The target is large ribosomal subunit protein eL18 from a Candidatus Bathyarchaeota archaeon.

Target sequence: MKLGKSNPILIETIKILRNTAKSRKKRVWDAIANKLEKPGDIRIVNVSKLDKYLNDGDIAVVPGKVLGGGSISKRVTVAALAFSAKAKSKIESAGGRCISLRKLIEENPDGSYVKIIG

Starting nanobody, numbered sequentially along the chain: QVQLQESGGGLVQAGGSLRLSCAASGSNSRIKRMGWYRQAPGKQREFVAISVGGIALYAGSVKGRFTISRDNAKNTVYLQMNSLEPEDTAVYYCNVYVGPKEYWGQGTQVTVSA

A model of the two together, with the target as the first chain:
Amino acid sequence: MKLGKSNPILIETIKILRNTAKSRKKRVWDAIANKLEKPGDIRIVNVSKLDKYLNDGDIAVVPGKVLGGGSISKRVTVAALAFSAKAKSKIESAGGRCISLRKLIEENPDGSYVKIIG
Amino acid sequence: QVQLQESGGGLVQAGGSLRLSCAASGSNSRIKRMGWYRQAPGKQREFVAISVGGIALYAGSVKGRFTISRDNAKNTVYLQMNSLEPEDTAVYYCNVYVGPKEYWGQGTQVTVSA
């Protein structure tokens, strides 16, 4: 998914992150919003980087797009703005989940054990 | 040193339900990851479910039938097993991660008859 700074989906995602950070008093959501607001190209993370830095069961946020470069064997939950088809396939084949940032907030509103990659 | 006590196993007919419990003692801090694995005779131990924060992951073979949950005040993890099939027969092991250490229970037998 290719999002510009004026993209309504990106703007709404940042608003939800900021509101959740305030209402839950959890700075992790602000940290993610800050990274999404930074000027420049969208952040890109390959699945190999996820495999390198994560352990089984970990919850990761990529404030950008996940691509399918390399391999991943760890069972992780990854929330991002977008996933390539190859990335989604590799993560799910390893036993993990690919979800939106909104879904992550719904399931884990306090941001417990969230690792920011990217 | 964390000690784990599983309970709730037993014999059940196909289509039935069981609820496994695993109580963790000896930890003063919140346990990051709690989960369940199982081992059938002649097979390798396999992943069933894990819970980290409010997030659960399930093996494909149990998704929709099993639900993992936790009571953090009691340091106890549960596995609600519904619509049990004979293929679910195994010793079920509790697993917890209190980083960097990983701990395993002694196992509880689940037997599902046709």

All structures and binding effects here are computed predictions, not measurements.

What does p.Gly54Ser + p.Leu57Thr do to the starting nanobody, our first parent? In its CDR2 loop, Gly54 grazes target Glu107, while Leu57 rests against target Arg75, Val76, Gly96 and Arg97. Predicted affinity decreases sharply, and the parent stays. The variant has no reliable bound pose. Threonine may be too short and polar to replace leucine, though the serine could also be responsible.

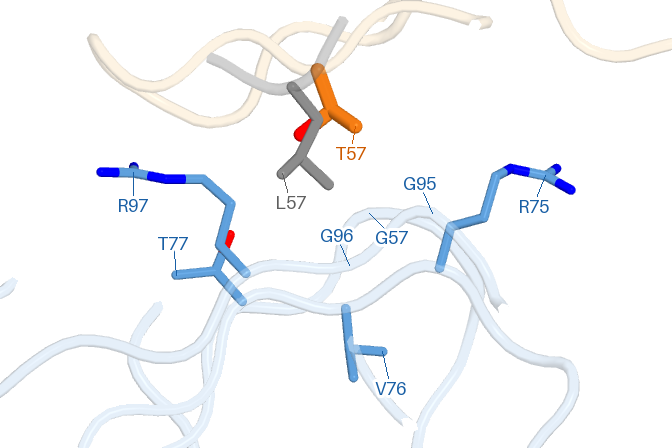
Binder edit p.Leu57Thr is shown near target Arg75, Val76 and Arg97, with the old side chain gray, the new one orange and target residues blue. Dashes in these pictures mark polar contacts in a single prediction; a bond that most other predictions lack is treated as absent in the text.

How about p.Asn28Ile + p.Arg33Lys + p.Ile55Met? In CDR1, Asn28 has no lasting contact, and Arg33 hydrogen-bonds to the backbone of target Asp56. In CDR2, Ile55 lies against target Ile59, Thr77, Glu107 and Asn108. Predicted affinity increases, and this variant becomes the parent.

Lys33 keeps the hydrogen bond, presses against target Asp56 and adds a salt bridge to target Asp58. Met55 trades target Thr77 for Leu104, while Ile28 stays out of contact. Better charge pairing and a flexible hydrophobic side chain reaching the target's helix could each help, but the variant does not separate them.

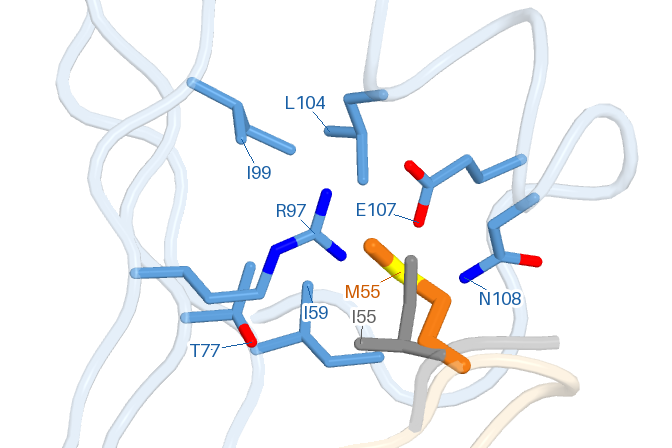
Binder edit p.Ile55Met appears among target Ile59, Thr77, Leu104, Glu107 and Asn108.

What follows from p.Lys33His + p.Ile50Tyr + p.Val52Glu? Binder Lys33 holds target Asp56 and Asp58, Ile50 sits against target Gly57, and Val52 touches target Gly57, Ile59 and Tyr113. There is a large decrease in predicted affinity, so the edits are dropped. No dependable complex emerges. Plausibly, a mostly neutral histidine weakens the charge pairing, tyrosine crowds the target's loop, or glutamate is repelled by that loop's aspartates.

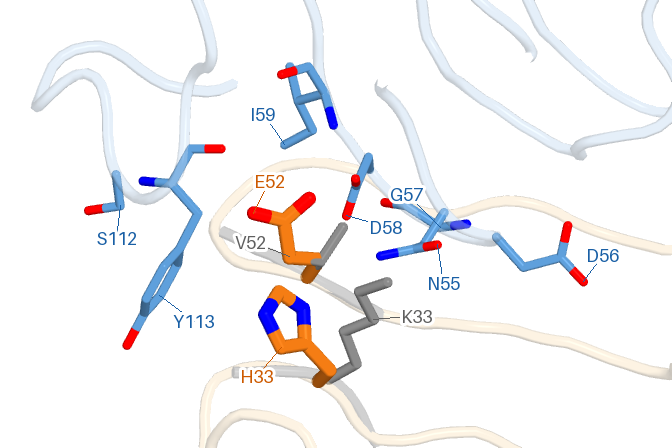
Binder edits p.Lys33His + p.Val52Glu are overlaid on the parent's pose beside target Asp56, Gly57, Asp58 and Ile59.

Where does p.Lys32Leu + p.Leu57Thr lead? Binder Lys32 forms a salt bridge with target Asp58 and leans on target Tyr113, although it lies near the like charge of target Lys115. Binder Leu57 still covers the patch around target Val76. Predicted affinity decreases greatly, and the parent stands. The binding pose is uncertain. Both variants with Thr57 have now fared badly, which casts suspicion on that edit without isolating it.

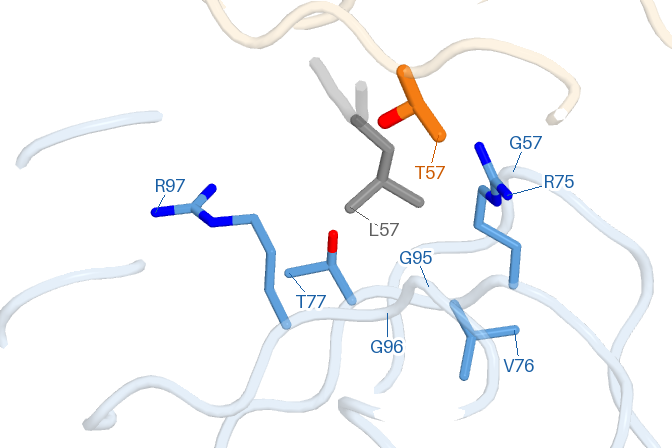
Binder edit p.Leu57Thr faces target Arg75, Val76, Gly96 and Arg97.

What would you expect from p.Arg30Pro + p.Gly53Ala? Binder Arg30 hydrogen-bonds to target Tyr113, and Gly53 only brushes target Ile59, Glu107, Asn108, Ser112 and Tyr113. The result is an increase in predicted affinity, and both edits are carried forward.

Pro30 loses the hydrogen bond and only skims Tyr113, while Ala53 settles against Ser112. The added methyl group may fill a small gap. Both edits also restrict backbone motion, which could lower the cost of ordering the loops on binding.

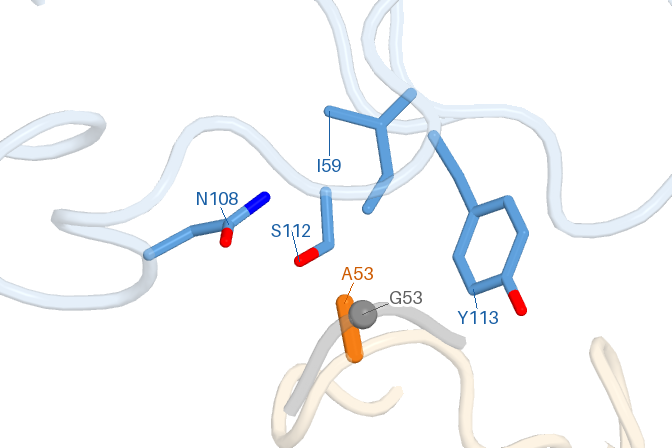
Binder edit p.Gly53Ala is drawn with target Ile59, Asn108, Ser112 and Tyr113.

How does p.Ala56Thr + p.Leu57Phe fare? Binder Ala56 lightly touches target Arg97, part of the patch that Leu57 covers. Predicted affinity decreases steeply, and neither edit is kept. The variant cannot be placed reliably on the target. If phenylalanine is the cause, hydrophobicity alone is not enough here and leucine's shape matters, but the neighbouring threonine may also disturb the fit.

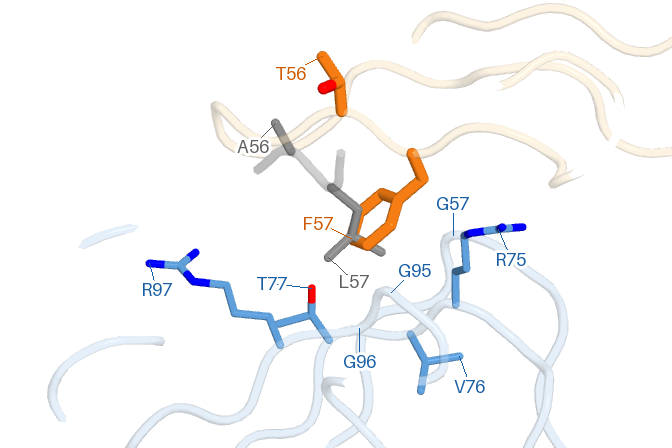
Binder edits p.Ala56Thr + p.Leu57Phe are shown by target Arg75, Val76, Gly96 and Arg97.

What happens with p.Val52Asn + p.Val98Ile + p.Lys101Val? Binder Val52 meets target Gly57, Ile59 and Tyr113, whereas Val98 and Lys101, in CDR3, make no persistent contact. Predicted affinity is essentially unchanged, so the parent remains. Asn52 hydrogen-bonds to the backbone of target Gly57 and keeps Ile59 but gives up Tyr113, and the edited CDR3 residues remain unengaged. The new bond may simply offset the lost packing.

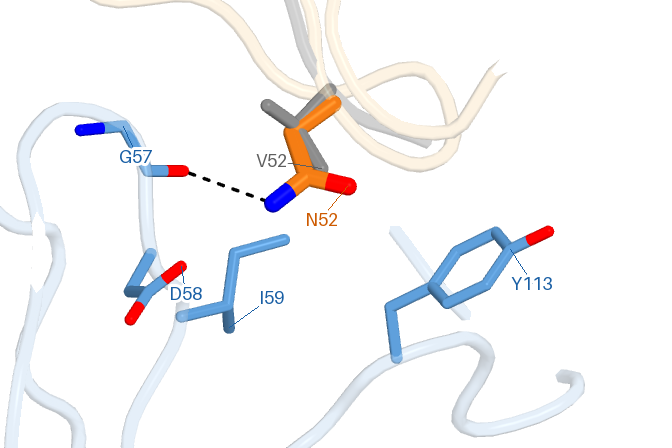
Binder edit p.Val52Asn sits beside target Gly57, Asp58, Ile59 and Tyr113.

And what of p.Val52Asn + p.Pro100Asn + p.Lys101Val? Binder Val52 starts with the same three partners, and Pro100, like Lys101, has no steady one. Predicted affinity increases, making this variant the parent.

Asn52 again bonds to the backbone of target Gly57 and touches Ile59. Asn100 and Val101 do not engage the target, yet the binder's framework residue Tyr37 gains a hydrogen bond to target Asp56. This variant differs from the previous one only at positions 98 and 100, so replacing the proline might let the nanobody settle differently. Direct contacts at those positions do not explain the gain.

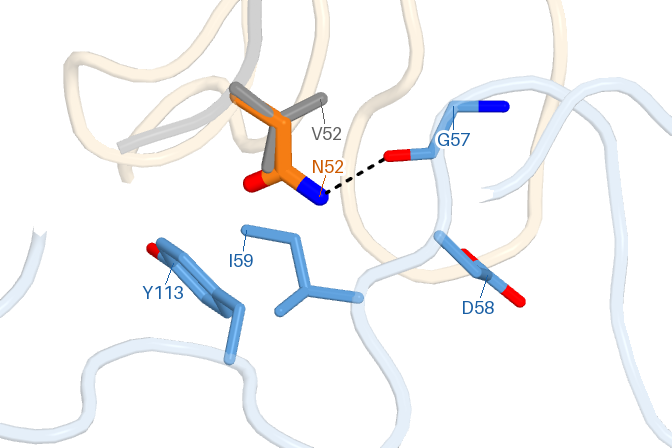
Target Gly57, Asp58, Ile59 and Tyr113 are drawn around binder edit p.Val52Asn.

What comes of p.Ile28Asp + p.Pro30Arg + p.Met55Ile? Binder Ile28 has no regular partner, Pro30 skims target Tyr113, and Met55 lies against target Ile59, Leu104, Glu107 and Asn108. Predicted affinity decreases, and the parent is retained. Asp28 makes no steady contact, Arg30 only grazes Tyr113, and Ile55 loses Leu104 and Asn108. Reduced packing, a looser CDR1 or the added negative charge could contribute.

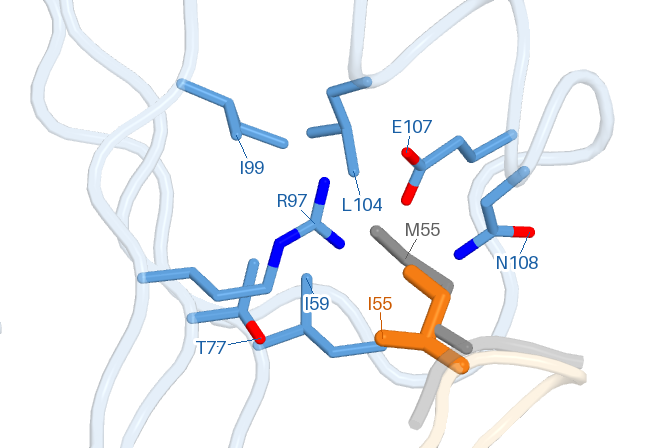
Binder edit p.Met55Ile is shown with target Ile59, Leu104, Glu107 and Asn108.

What about p.Lys32Glu + p.Met55Ile? Binder Lys32 pairs with target Asp58 and leans on Tyr113 near target Lys115, while Met55 has the same four partners. Predicted affinity holds about level, and the parent stays.

Glu32 still leans on Tyr113 but now faces the like charge of Asp58, and Ile55 keeps only target Ile59 and Glu107. Apparently neither this salt bridge nor methionine's extra reach is essential. Removing the repulsion from Lys115 may compensate. The result also makes Ile55 alone a doubtful explanation for the previous decrease.

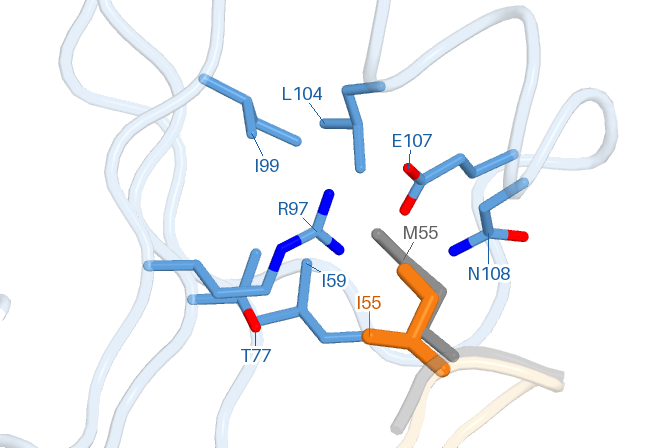
Target Ile59, Leu104, Glu107 and Asn108 surround binder edit p.Met55Ile.

How does the parent respond to p.Lys32Leu + p.Ala53Gln + p.Leu57Lys? Its Lys32 contacts target Asp58 and Tyr113, Ala53 meets target Ser112, and Leu57 lies against the patch containing target Arg75 and Arg97. A large decrease in predicted affinity rules the variant out. No trustworthy pose is found. Lysine beside two arginines may be repelled, and glutamine may overfill the space that alanine occupies.

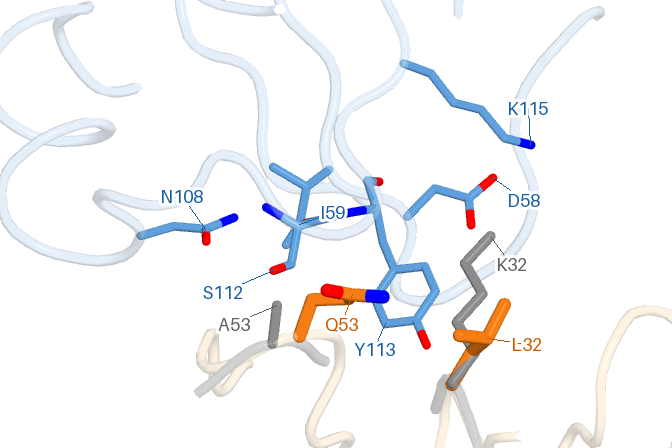
Binder edits p.Lys32Leu + p.Ala53Gln are laid onto the parent's pose near target Asp58, Ser112 and Tyr113.

What is the effect of p.Lys32Gly + p.Met55Ile + p.Glu102Asp? Binder Lys32 engages target Asp58 and Tyr113, Met55 reaches from target Ile59 to the helix bearing Leu104, and Glu102 in CDR3 has no stable contact. Predicted affinity decreases, so the edits are set aside.

Gly32 loses the salt bridge and scarcely reaches Tyr113. Ile55 touches target Ile59, Thr77 and Glu107, Asp102 remains unengaged, and the bond from binder Tyr37 to target Asp56 disappears. Since Glu32 is tolerated alongside Ile55, the lost Tyr113 packing or Tyr37 bond may matter more than the lost charge.

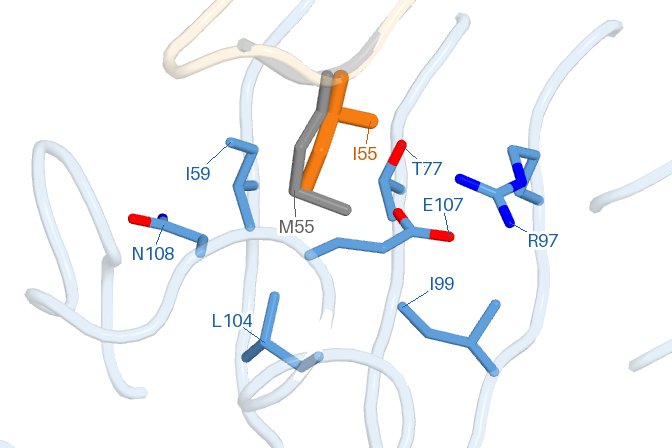
Binder edit p.Met55Ile appears with target Ile59, Thr77, Leu104 and Glu107.

What does p.Pro30Tyr + p.Lys32Trp + p.Lys33Trp bring? Binder Pro30 brushes target Tyr113 and Lys32 leans on it. Both lysines pair with target Asp58, and Lys33 also contacts target Asp56 and Gly57. Predicted affinity decreases heavily, leaving the parent in place. With no credible pose to inspect, we can only infer that three aromatic side chains suit this acidic edge poorly, adding bulk while removing both salt bridges.

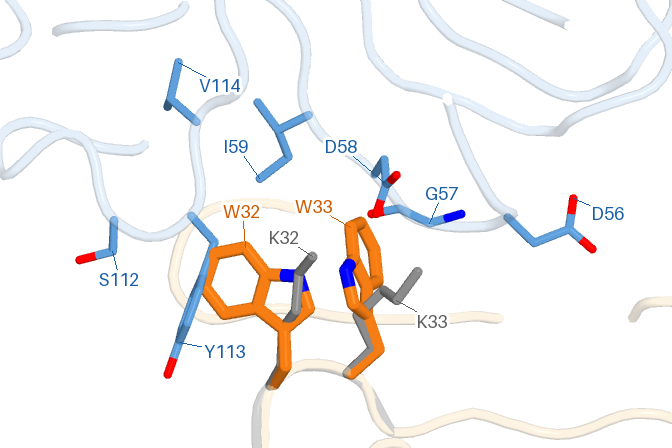
Binder edits p.Lys32Trp + p.Lys33Trp are superimposed on the parent's pose by target Asp56, Asp58 and Tyr113.

Where does p.Lys32Leu + p.Lys33Arg + p.Ile50Arg take us? The two binder lysines share target Asp58, and Ile50 rests on target Gly57. The decrease in predicted affinity is large, and the parent is kept. The bound arrangement is unresolved. Arg33 is accommodated in the starting design, so suspicion falls more on Leu32 or on forcing a long, charged Arg50 against the target's backbone.

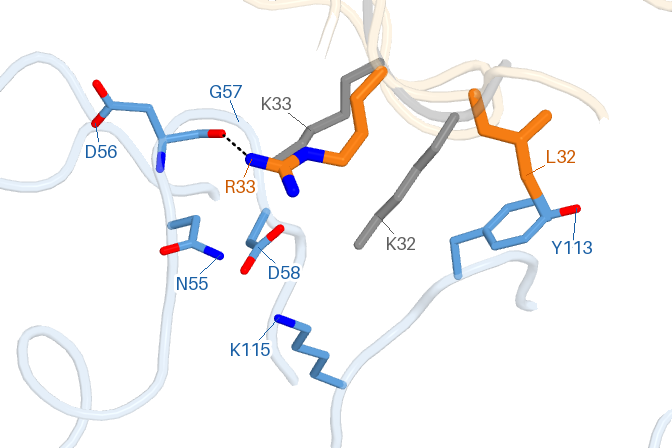
Binder edits p.Lys32Leu + p.Lys33Arg are shown near target Asp56, Asp58, Tyr113 and Lys115.

What would you guess for p.Ala53Thr + p.Leu57Asp? Binder Ala53 touches target Ser112, and Leu57 covers target Arg75, Val76, Gly96 and Arg97. Predicted affinity decreases sharply, and the variant is discarded. It yields no convincing pose. Aspartate might seem a natural partner for two arginines, but the patch may instead need nonpolar contact with their carbon chains and the nearby backbone. Branched Thr53 could also crowd its site.

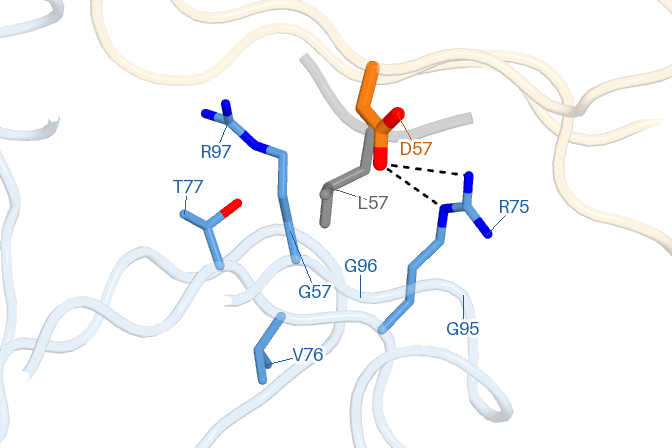
Binder edit p.Leu57Asp is drawn against target Arg75, Val76, Gly96 and Arg97.

How does p.Lys32Trp + p.Lys33Ser + p.Asn52Tyr compare with the parent? Both binder lysines pair with target Asp58, while Lys33 and Asn52 hydrogen-bond to the backbone of target Asp56 and Gly57, respectively. Predicted affinity decreases greatly, and the parent stands. No pose is well supported. Serine is probably too short to replace lysine, and the two aromatic side chains may obstruct the close approach to this loop.

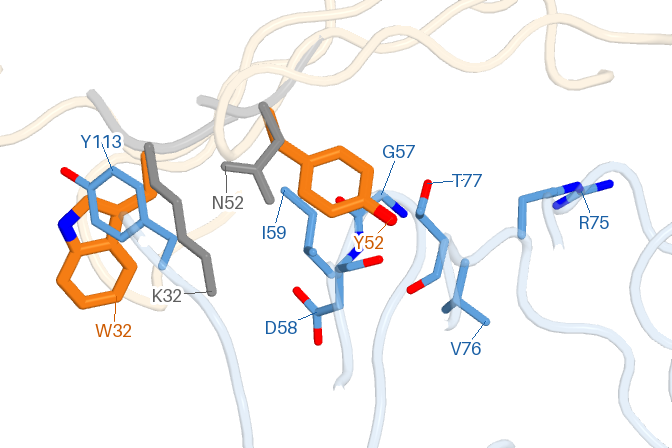
Binder edits p.Lys32Trp + p.Asn52Tyr are placed on the parent's pose beside target Gly57, Asp58, Ile59 and Tyr113.

The best design overall therefore carries p.Asn28Ile + p.Arg30Pro + p.Arg33Lys + p.Val52Asn + p.Gly53Ala + p.Ile55Met + p.Pro100Asn + p.Lys101Val. Its predicted affinity is far higher than that of the starting nanobody, and its interface is modelled with confidence.

Final sequence: QVQLQESGGGLVQAGGSLRLSCAASGSISPIKKMGWYRQAPGKQREFVAISNAGMALYAGSVKGRFTISRDNAKNTVYLQMNSLEPEDTAVYYCNVYVGNVEYWGQGTQVTVSA

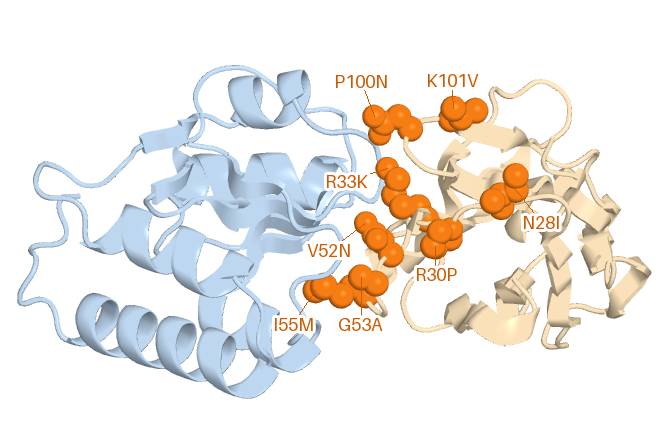
The whole final complex shows the target in pale blue and the binder in pale orange, with side chains that differ from the start as orange spheres.

So what does this target want from a binder? The predictions favor an interface carried by CDR1 and CDR2, supported by framework Tyr37 on target Asp56 and Phe47 on target Arg75. Facing the target's acidic Asp56–Gly57–Asp58 loop, they favor lysine at binder position 33, isoleucine at 50 and a compact residue such as asparagine at 52. Binder position 32 appears to suit a long polar side chain that can lie against target Tyr113, with either charge tolerated.

Elsewhere on the binder, the predictions favor proline at 30 together with a small alanine at 53, and an aliphatic side chain at 55, where methionine reaches target Leu104. They also favor keeping Leu57, since every variant that replaces it loses much of its predicted affinity. They disfavor bulky replacements at 50, 52 and 53, leucine or tryptophan at 32, and loss of the positive charge at 33. Every variant combines edits, so these preferences are inferred from patterns and remain unproven for any single residue.